# Shaping a nanobody against an SDR family oxidoreductase

How does a binder grip a surface where greasy side chains sit among charged ones? This site, on an SDR family NAD(P)-dependent oxidoreductase from Gammaproteobacteria, offers a phenylalanine and a few aliphatic residues amid acids, amides and bases. Covering the hydrophobic part risks stripping water from the polar part, which then needs new partners.

Target sequence: MKMDSLSNKVVWITGASSGLGKALAQECASKGAQVVLSARRFEALENVRISLKEPDQHISIVMDITDEAQVRHAYDQVLAEKGRVDWLINNAGLSQRALIADTTMQTERA

Starting nanobody (VHH): DVQLQASGGGSVQAGGSLRLSCVASQNISDFEQMGWYRQVPGSQRERVALIYKDKPYYAGSVEGRFTISRDNAKNSIYLQMNNLKPEDSAVYYCRAFTYYAYWGQGTQVTVSS

Co-folded model of the target and the binder:
Amino acid sequence: MKMDSLSNKVVWITGASSGLGKALAQECASKGAQVVLSARRFEALENVRISLKEPDQHISIVMDITDEAQVRHAYDQVLAEKGRVDWLINNAGLSQRALIADTTMQTERA
Amino acid sequence: DVQLQASGGGSVQAGGSLRLSCVASQNISDFEQMGWYRQVPGSQRERVALIYKDKPYYAGSVEGRFTISRDNAKNSIYLQMNNLKPEDSAVYYCRAFTYYAYWGQGTQVTVSS
Repeated sequence: MKMDSLSNKVVWITGASSGLGKALAQECASKGAQVVLSARRFEALENVRISLKEPDQHISIVMDITDEAQVRHAYDQVLAEKGRVDWLINNAGLSQRALIADTTMQTERA
Repeated sequence: DVQLQASGGGSVQAGGSLRLSCVASQNISDFEQMGWYRQVPGSQRERVALIYKDKPYYAGSVEGRFTISRDNAKNSIYLQMNNLKPEDSAVYYCRAFTYYAYWGQGTQVTVSS
């Protein structure tokens, strides 16, 4: 994801409530992306979301990335609210297979 | 499976109020997250209001005008919509989250200027 503009792109960032994940969310939002913020604490995610450019374009989804069912439900929610995932930034440092495997991984390109 | 029944939509003039209701077939105290979404034709569903662990969260476009609440005894959540604007016209859906995400049937809200 090395584009001058991310307009109309949906970028899903795990571990998004602080640190590098928050910084990535800010950078993507500044380039016009719609950002999906995931982590275990909803309030922390909401604090990040309201700090981003165009806060209403972004969503917070509570998810424990180690729980496959939660990851699957989070993906279904992202599709319901945003219709697509263009990029996945797995900042949480855990297996991306759980995020991708439930959604026909070979056809889900970010 | 959880059954969700939304009601209370209708037509109002701008500045008016409506109260939406959503009744669940299961005890709503078991849900971590319940809320309201809305959709206009050709768009994705937009988050309007959520209750997460008893704390409400609102989209910026409705904050101060809409209030989400819940009544565990009636297995219901509500959306009080005040000072309605034409931009609020949409089909409104309720949603509950446990292990699976559930959508209710939508209820139409139409706000004329």

Numbering runs sequentially along each chain, with no antibody scheme. All structures here are computed, so every effect on binding is a prediction and none is a measurement.

At the start, the nanobody's CDR2 residues Leu50, Tyr52 and Tyr57 surround the target's Phe42. CDR3 lies along the target helix bearing His73 and Gln77, and framework residues Tyr37, Gln44 and Arg47 meet the target's Glu81. Each design applies swaps to the incumbent, the best binder so far, and is compared with it.

## CDR1 and the aromatic contacts

How should F31L rank against the starting nanobody in predicted binding? Above it, so it becomes the incumbent. Neither phenylalanine nor leucine at this CDR1 position holds a lasting contact with the target. The differences appear in CDR3: Arg95 trades packing against the target's Gln77 for His73 and forms a salt bridge with Asp76, while Thr98's backbone hydrogen-bonds to His73. The leucine may act indirectly, by changing how the loops settle.

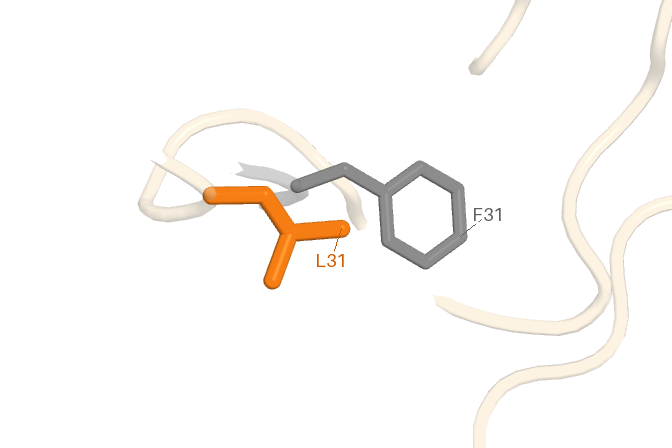
The F31L swap, with no target residue near enough to draw; in close-ups the old side chain is gray, the new one orange and target residues blue. These views use one predicted model apiece and draw its polar contacts as dashes; only those that persist from model to model count as bonds in the text.

Is Y57F+F97D bad news for predicted binding? No, neither good nor bad, and the incumbent stays. Without its hydroxyl, the CDR2 ring at 57 still covers the target's Phe42 but meets Glu43 instead of Glu46. In CDR3, Phe97 lay against the target's Ile61, His73 and Gln77, and aspartate keeps only His73. The binder's Arg47 gains contact with Phe42 but loses its salt bridge to Glu81. Gains and losses may cancel.

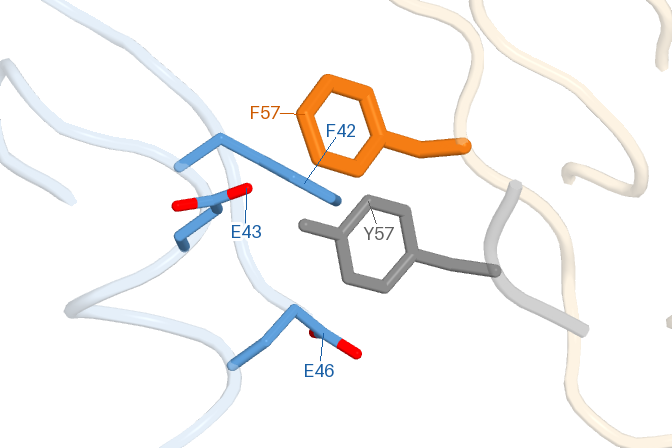
The Y57F swap with target residues Phe42, Glu43 and Glu46.

Would you expect Q33E to help the binder engage the target? No, it is predicted to hinder engagement severely. Gln33 of CDR1 grazes the target's Phe42 and Val62, whereas glutamate makes no persistent contact, and the salt bridge from the binder's Arg95 to Asp76 disappears. The two side chains are nearly the same shape, so a charge beside this hydrophobic patch is a plausible cost.

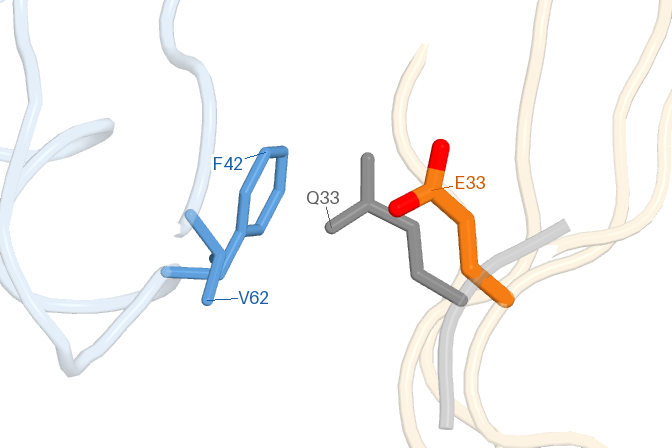
The Q33E swap with target residues Phe42 and Val62.

After E32I, is the binder predicted to attach better than before? No, far less well. Glu32 in CDR1 has no stable target contact, yet with isoleucine the binder cannot be placed reliably on the target. The contacts do not explain this.

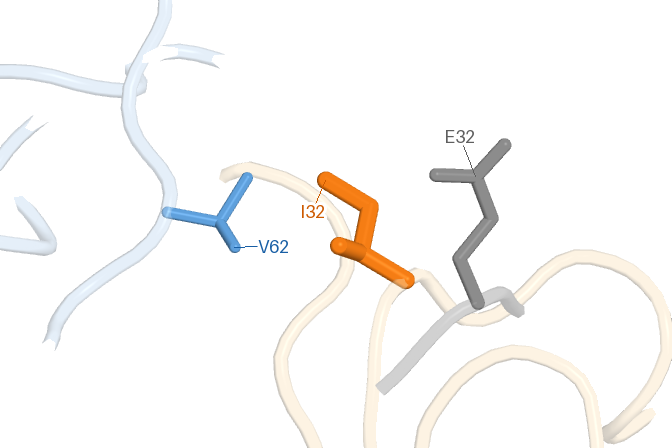
The E32I swap with target residue Val62.

Does F97L+Y99F make this a better binder in the prediction? No, a worse one. Leucine at 97 keeps the target's Gln77 but gives up Ile61 and His73. Phe99 rests against the target's Ala69, as the tyrosine did, and adds a backbone hydrogen bond to His73. Meanwhile the binder's Arg95 and Thr98 lose the contacts that arrived with F31L. That rearrangement of CDR3 may be the cost, though neither swap can be singled out.

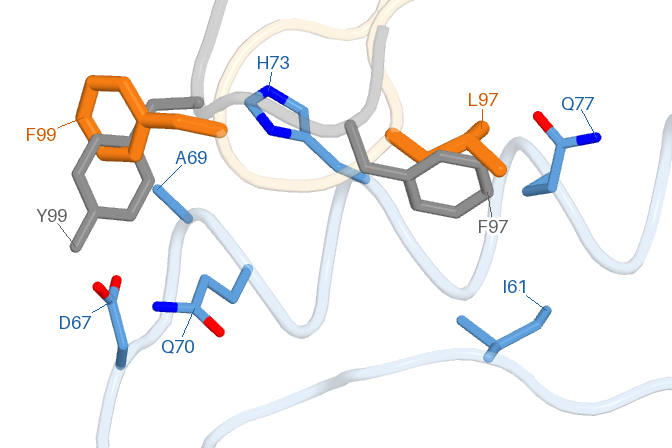
The F97L+Y99F swaps with target residues Ile61, Asp67, Ala69, Gln70, His73 and Gln77.

Can Y57N+A96T be regarded as beneficial for engagement? No, it is computed to be strongly detrimental, leaving no dependable arrangement of the complex. Tyr57 lay across the target's Phe42 and Glu46, while Ala96 in CDR3 only brushed His73. Losing the ring is a likely cause, but the bulkier, branched threonine could also contribute.

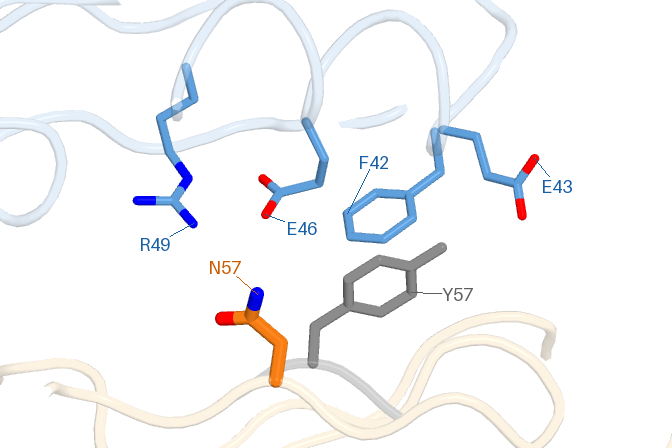
The Y57N swap with target residues Phe42, Glu43, Glu46 and Arg49.

## The helix face and the acidic rim

Where should M34V+Y100D rank against the incumbent in predicted binding? Above it, and both swaps are carried forward. Neither position 34 in CDR1 nor 100 in CDR3 keeps regular contact with the target, before or after; Tyr100's starting contact with His73 has already lapsed. Instead, the framework readjusts. Tyr37 moves its hydrogen bond from the target's Gln77 to Glu81, and Gln44 exchanges packing against Glu81 and Gly83 for hydrogen bonds to Gln34 and the backbone of Lys82. The benefit seems indirect and belongs to the pair.

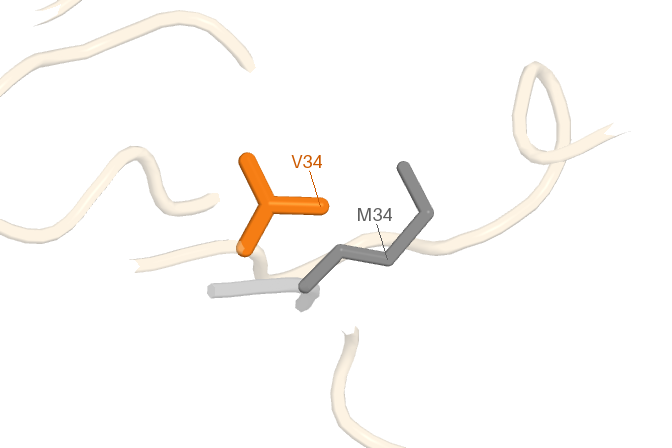
The M34V swap, with no target residue near enough to draw.

Is F97N bad news for predicted binding? No, it is good news, and this design becomes the incumbent. Phe97 by now leans only on the target's Gln77. Asparagine makes no lasting contact, and the binder's Tyr37 loses its hydrogen bond to Glu81, so the contacts do not account for the gain. A small polar residue may suit this polar helix face, which would also fit the earlier pairs containing aspartate and leucine.

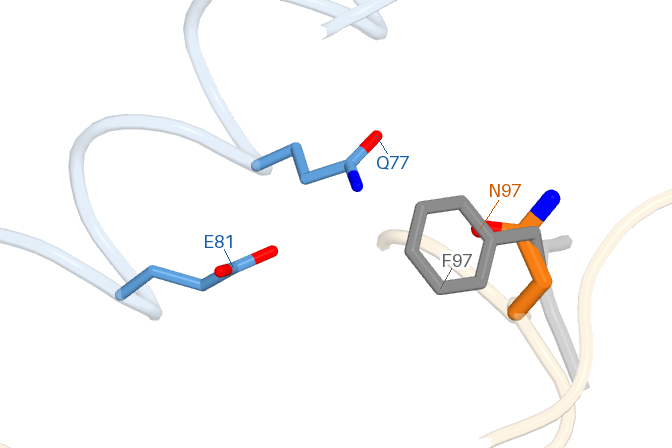
The F97N swap with target residues Gln77 and Glu81.

Should K55Y help the binder engage the target? No, it is expected to hinder engagement. Lys55 in CDR2 forms a salt bridge with the target's Glu43, and the uncharged tyrosine finds no replacement. The binder's Gln44 also loses its hydrogen bonds, as does the Ser61 side chain with the target's Asp56. A positive charge seems to suit this acidic rim.

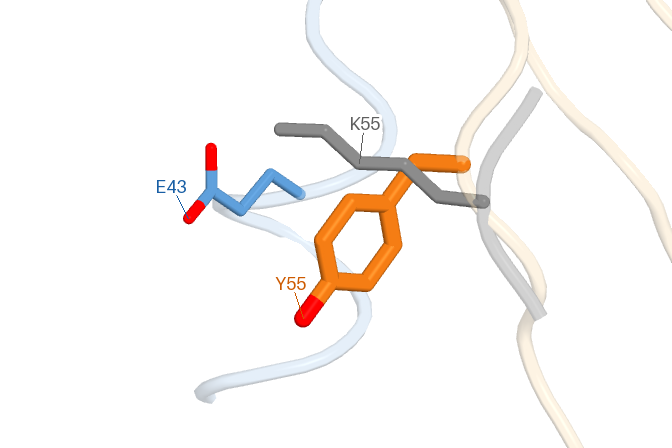
The K55Y swap with target residue Glu43.

With Y57E, does the modelled binder attach better? No, much less well, and its position on the target becomes uncertain. The swap removes the ring covering the target's Phe42 and Glu46 and brings a negative charge near Glu43 and Glu46. Lost packing probably matters, with repulsion adding to it.

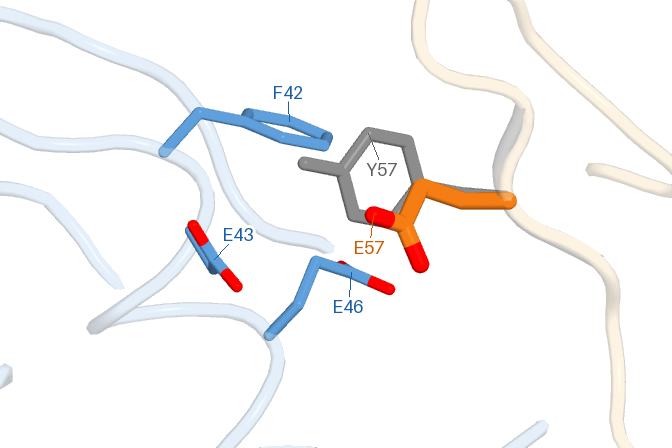
The Y57E variant laid onto the earlier design's pose, with target residues Phe42, Glu43 and Glu46.

Does R95I make a better binder, as computed? No, a far worse one. In this incumbent, Arg95 of CDR3 only skims the target's Ala80, and isoleucine has no persistent contact. The binder's Trp103 loses its packing against Glu81, and new hydrogen bonds from Tyr37 and the Tyr99 backbone do not compensate. Arginine's charge may complement the acidic helix even without a steady salt bridge.

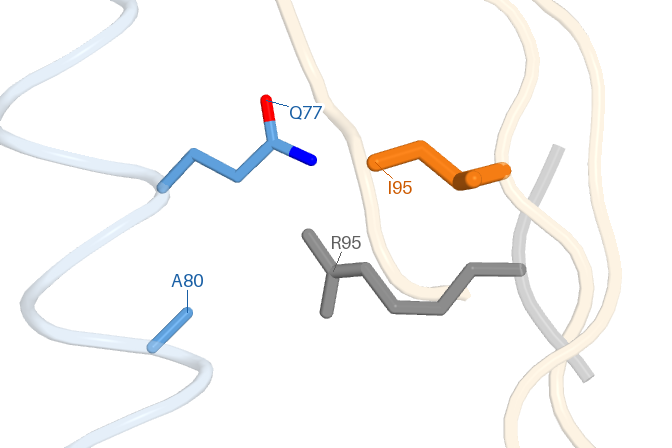
The R95I swap with target residues Gln77 and Ala80.

Can Y99N be considered beneficial for engagement? No, it is predicted to be inconsequential, so the incumbent stands. Tyr99 in CDR3 now lies against the target's His73 and Gln77, and asparagine lets both go. That packing apparently contributes little.

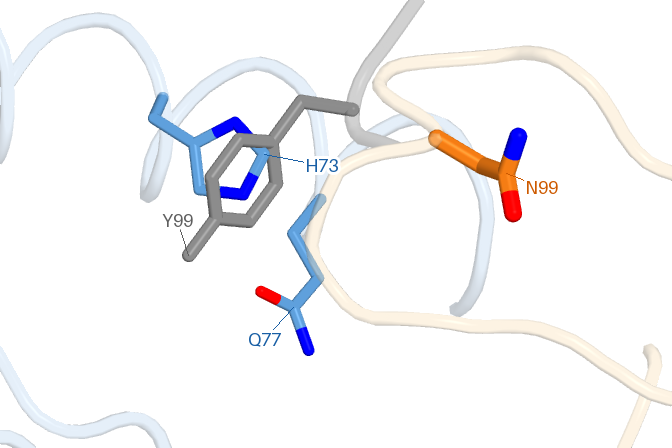
The Y99N swap with target residues His73 and Gln77.

## The loops around Phe42 and His73

How should Q33H rank against the incumbent in modelled binding? Below it. Gln33 lightly touches the target's Phe42 and Gln77, while histidine holds neither, and the hydrogen bonds of the binder's Gln44 and the Ser61 side chain are lost. Since glutamate also fares poorly here, the position may need glutamine's combination of flexibility and a neutral amide.

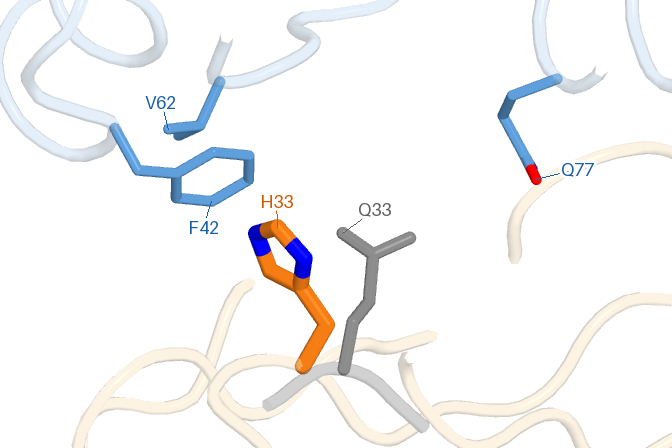
The Q33H swap with target residues Phe42, Val62 and Gln77.

Is Y57F+T98D bad news for predicted binding? Yes, it is. Phe57 preserves the tyrosine's contacts with the target's Phe42 and Glu46. In CDR3, Asp98 just reaches the target's His73, where threonine had no regular contact. The binder's Gln44 loses its hydrogen bonds, and Ser61 its backbone bond to Asp56. The preserved ring contacts point toward Asp98 as the cause, but neither swap is tested alone.

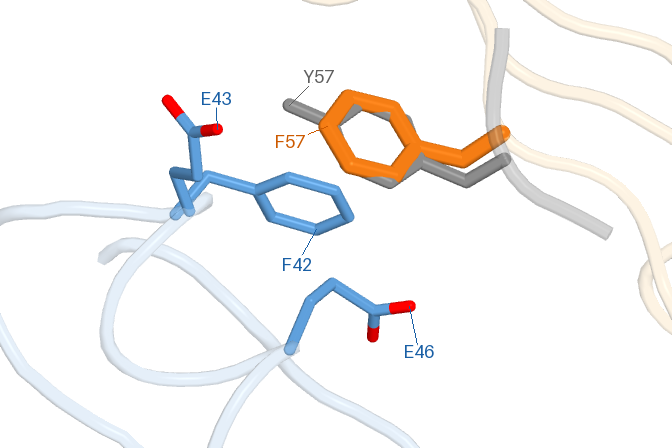
The Y57F swap with target residues Phe42, Glu43 and Glu46.

Would you expect Y58D to help engagement? No, the prediction is a large setback. Tyr58 in CDR2 only grazes the target's Arg49, and aspartate forms no salt bridge in its place. The hydrogen bonds of the binder's Gln44 and the Ser61 side chain go again. So slight a direct contact hardly explains the loss; the ring may support the binder's own structure next to Tyr57.

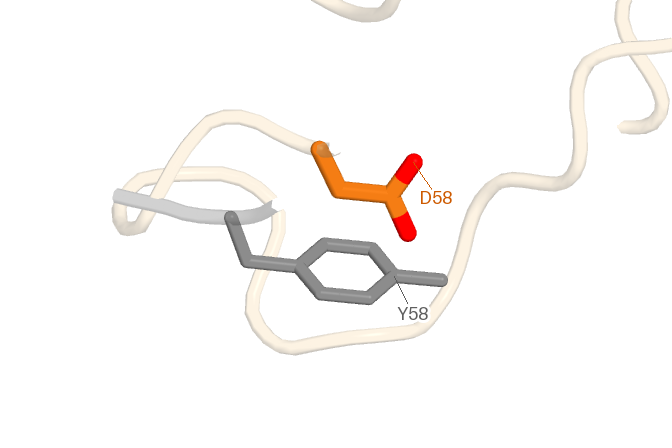
The Y58D swap, with no target residue near enough to draw.

After Y52W+Y57G, is the binder computed to attach better? No, far less well. Tryptophan at 52 keeps the tyrosine's contacts with the target's Phe42 and Val62, but glycine at 57 abandons Phe42 and Glu46. The binder shifts, losing Gln44's hydrogen bonds and Gly60's backbone bond to the target's Asp56. This fits the other designs lacking a ring at 57, though tryptophan's own effect is unresolved.

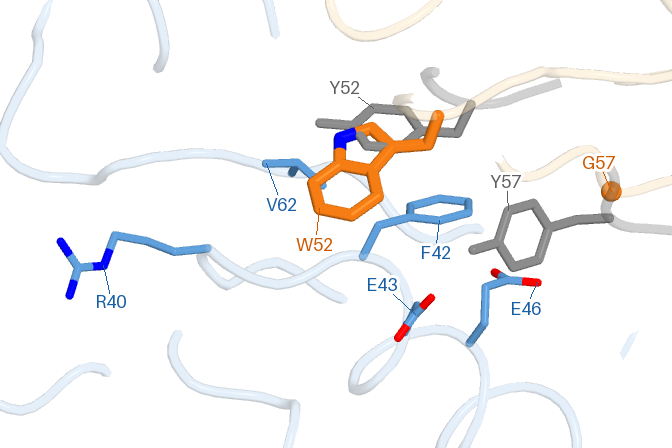
The Y52W+Y57G swaps with target residues Arg40, Phe42, Glu43, Glu46 and Val62.

Does D100A make a better binder in the model? No, a worse one. Asp100 in CDR3 has no lasting target contact, and alanine merely brushes the target's His73. The binder's Gln44 returns to packing against Glu81 and Gly83, losing the hydrogen bonds gained with M34V+Y100D. Aspartate thus seems to contribute indirectly, perhaps through the shape of the loop.

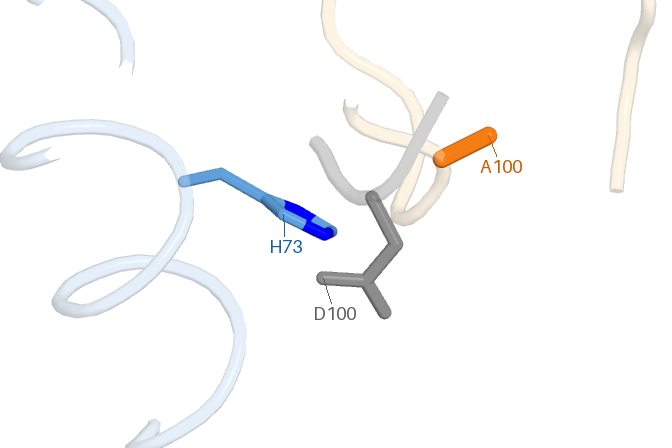
The D100A swap with target residue His73, the old binder laid onto the new pose.

Can Y99D be regarded as beneficial for engagement? No, its predicted effect is negligible, and the incumbent is kept. Tyrosine's packing against the target's His73 and Gln77 gives way to glancing contact with His73 and Asp76. As with asparagine, the ring seems dispensable, and even a negative charge is tolerated.

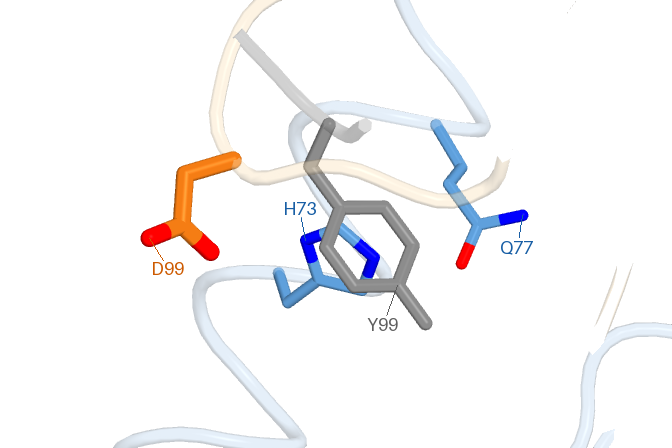
The Y99D swap with target residues His73 and Gln77.

Where should R95Y rank against the incumbent in predicted binding? Far below it. Arginine's faint contact with the target's Ala80 is replaced by a ring against Gln77, and the binder's Tyr37 gains hydrogen bonds to Gln77 and Glu81. However, Gln44 and the Ser61 side chain lose theirs. Both tyrosine and isoleucine remove a long, positive side chain, which may be what this position needs.

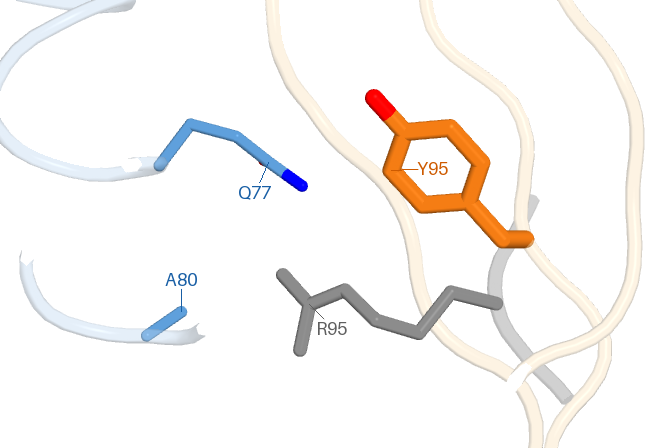
The R95Y swap with target residues Gln77 and Ala80.

## What this target wants from a binder

The best design overall carries F31L+M34V+F97N+Y100D. It is predicted to bind far better than the starting nanobody, with a confidently modelled interface.

Final sequence: DVQLQASGGGSVQAGGSLRLSCVASQNISDLEQVGWYRQVPGSQRERVALIYKDKPYYAGSVEGRFTISRDNAKNSIYLQMNNLKPEDSAVYYCRANTYDAYWGQGTQVTVSS

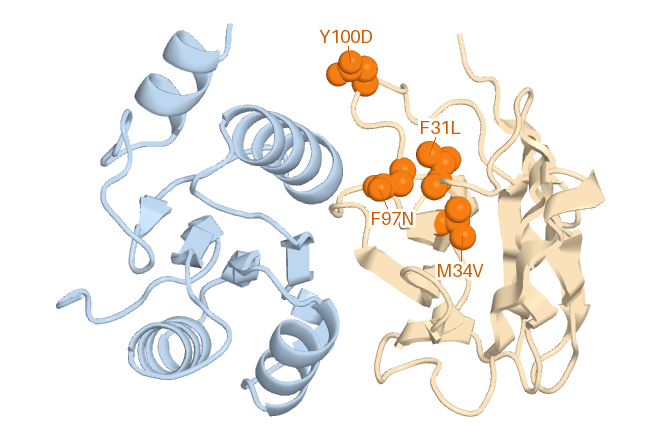
The whole final complex, target pale blue and binder pale orange, with side chains that differ from the start as orange spheres.

The predictions favor a hydrophobic cover for the target's Phe42, supplied by the binder's Leu50, Tyr52 and Tyr57. An aromatic ring at 57 has the strongest support, since every design without one fares far worse. Beside it, they favor a positive Lys55 paired with the target's Glu43.

The framework carries much of the remaining modelled interface. Arg47 forms a salt bridge with the target's Glu81 and reaches the strand at Ile59 and Ser60, while Tyr37 and Trp103 rest against Glu81. Gly60 and Ser61 hydrogen-bond to the target's Asp56, and Gln44 to its Gln34 and Lys82 backbone. These positions are never swapped, although many weaker designs lose the Gln44 bonds.

In CDR3, the predictions favor arginine at 95, small polar asparagine at 97 and aspartate at 100, while 99 accepts tyrosine, asparagine or aspartate. In CDR1 they favor leucine at 31, with valine at 34 supported only alongside Asp100. They argue against an acid at 57, a hydrophobic or aromatic residue at 95, and casual replacement of Glu32, Gln33 or Tyr58. None of the four retained swaps ends in steady contact with the target, so a residue's contacts alone are a poor guide to its predicted value.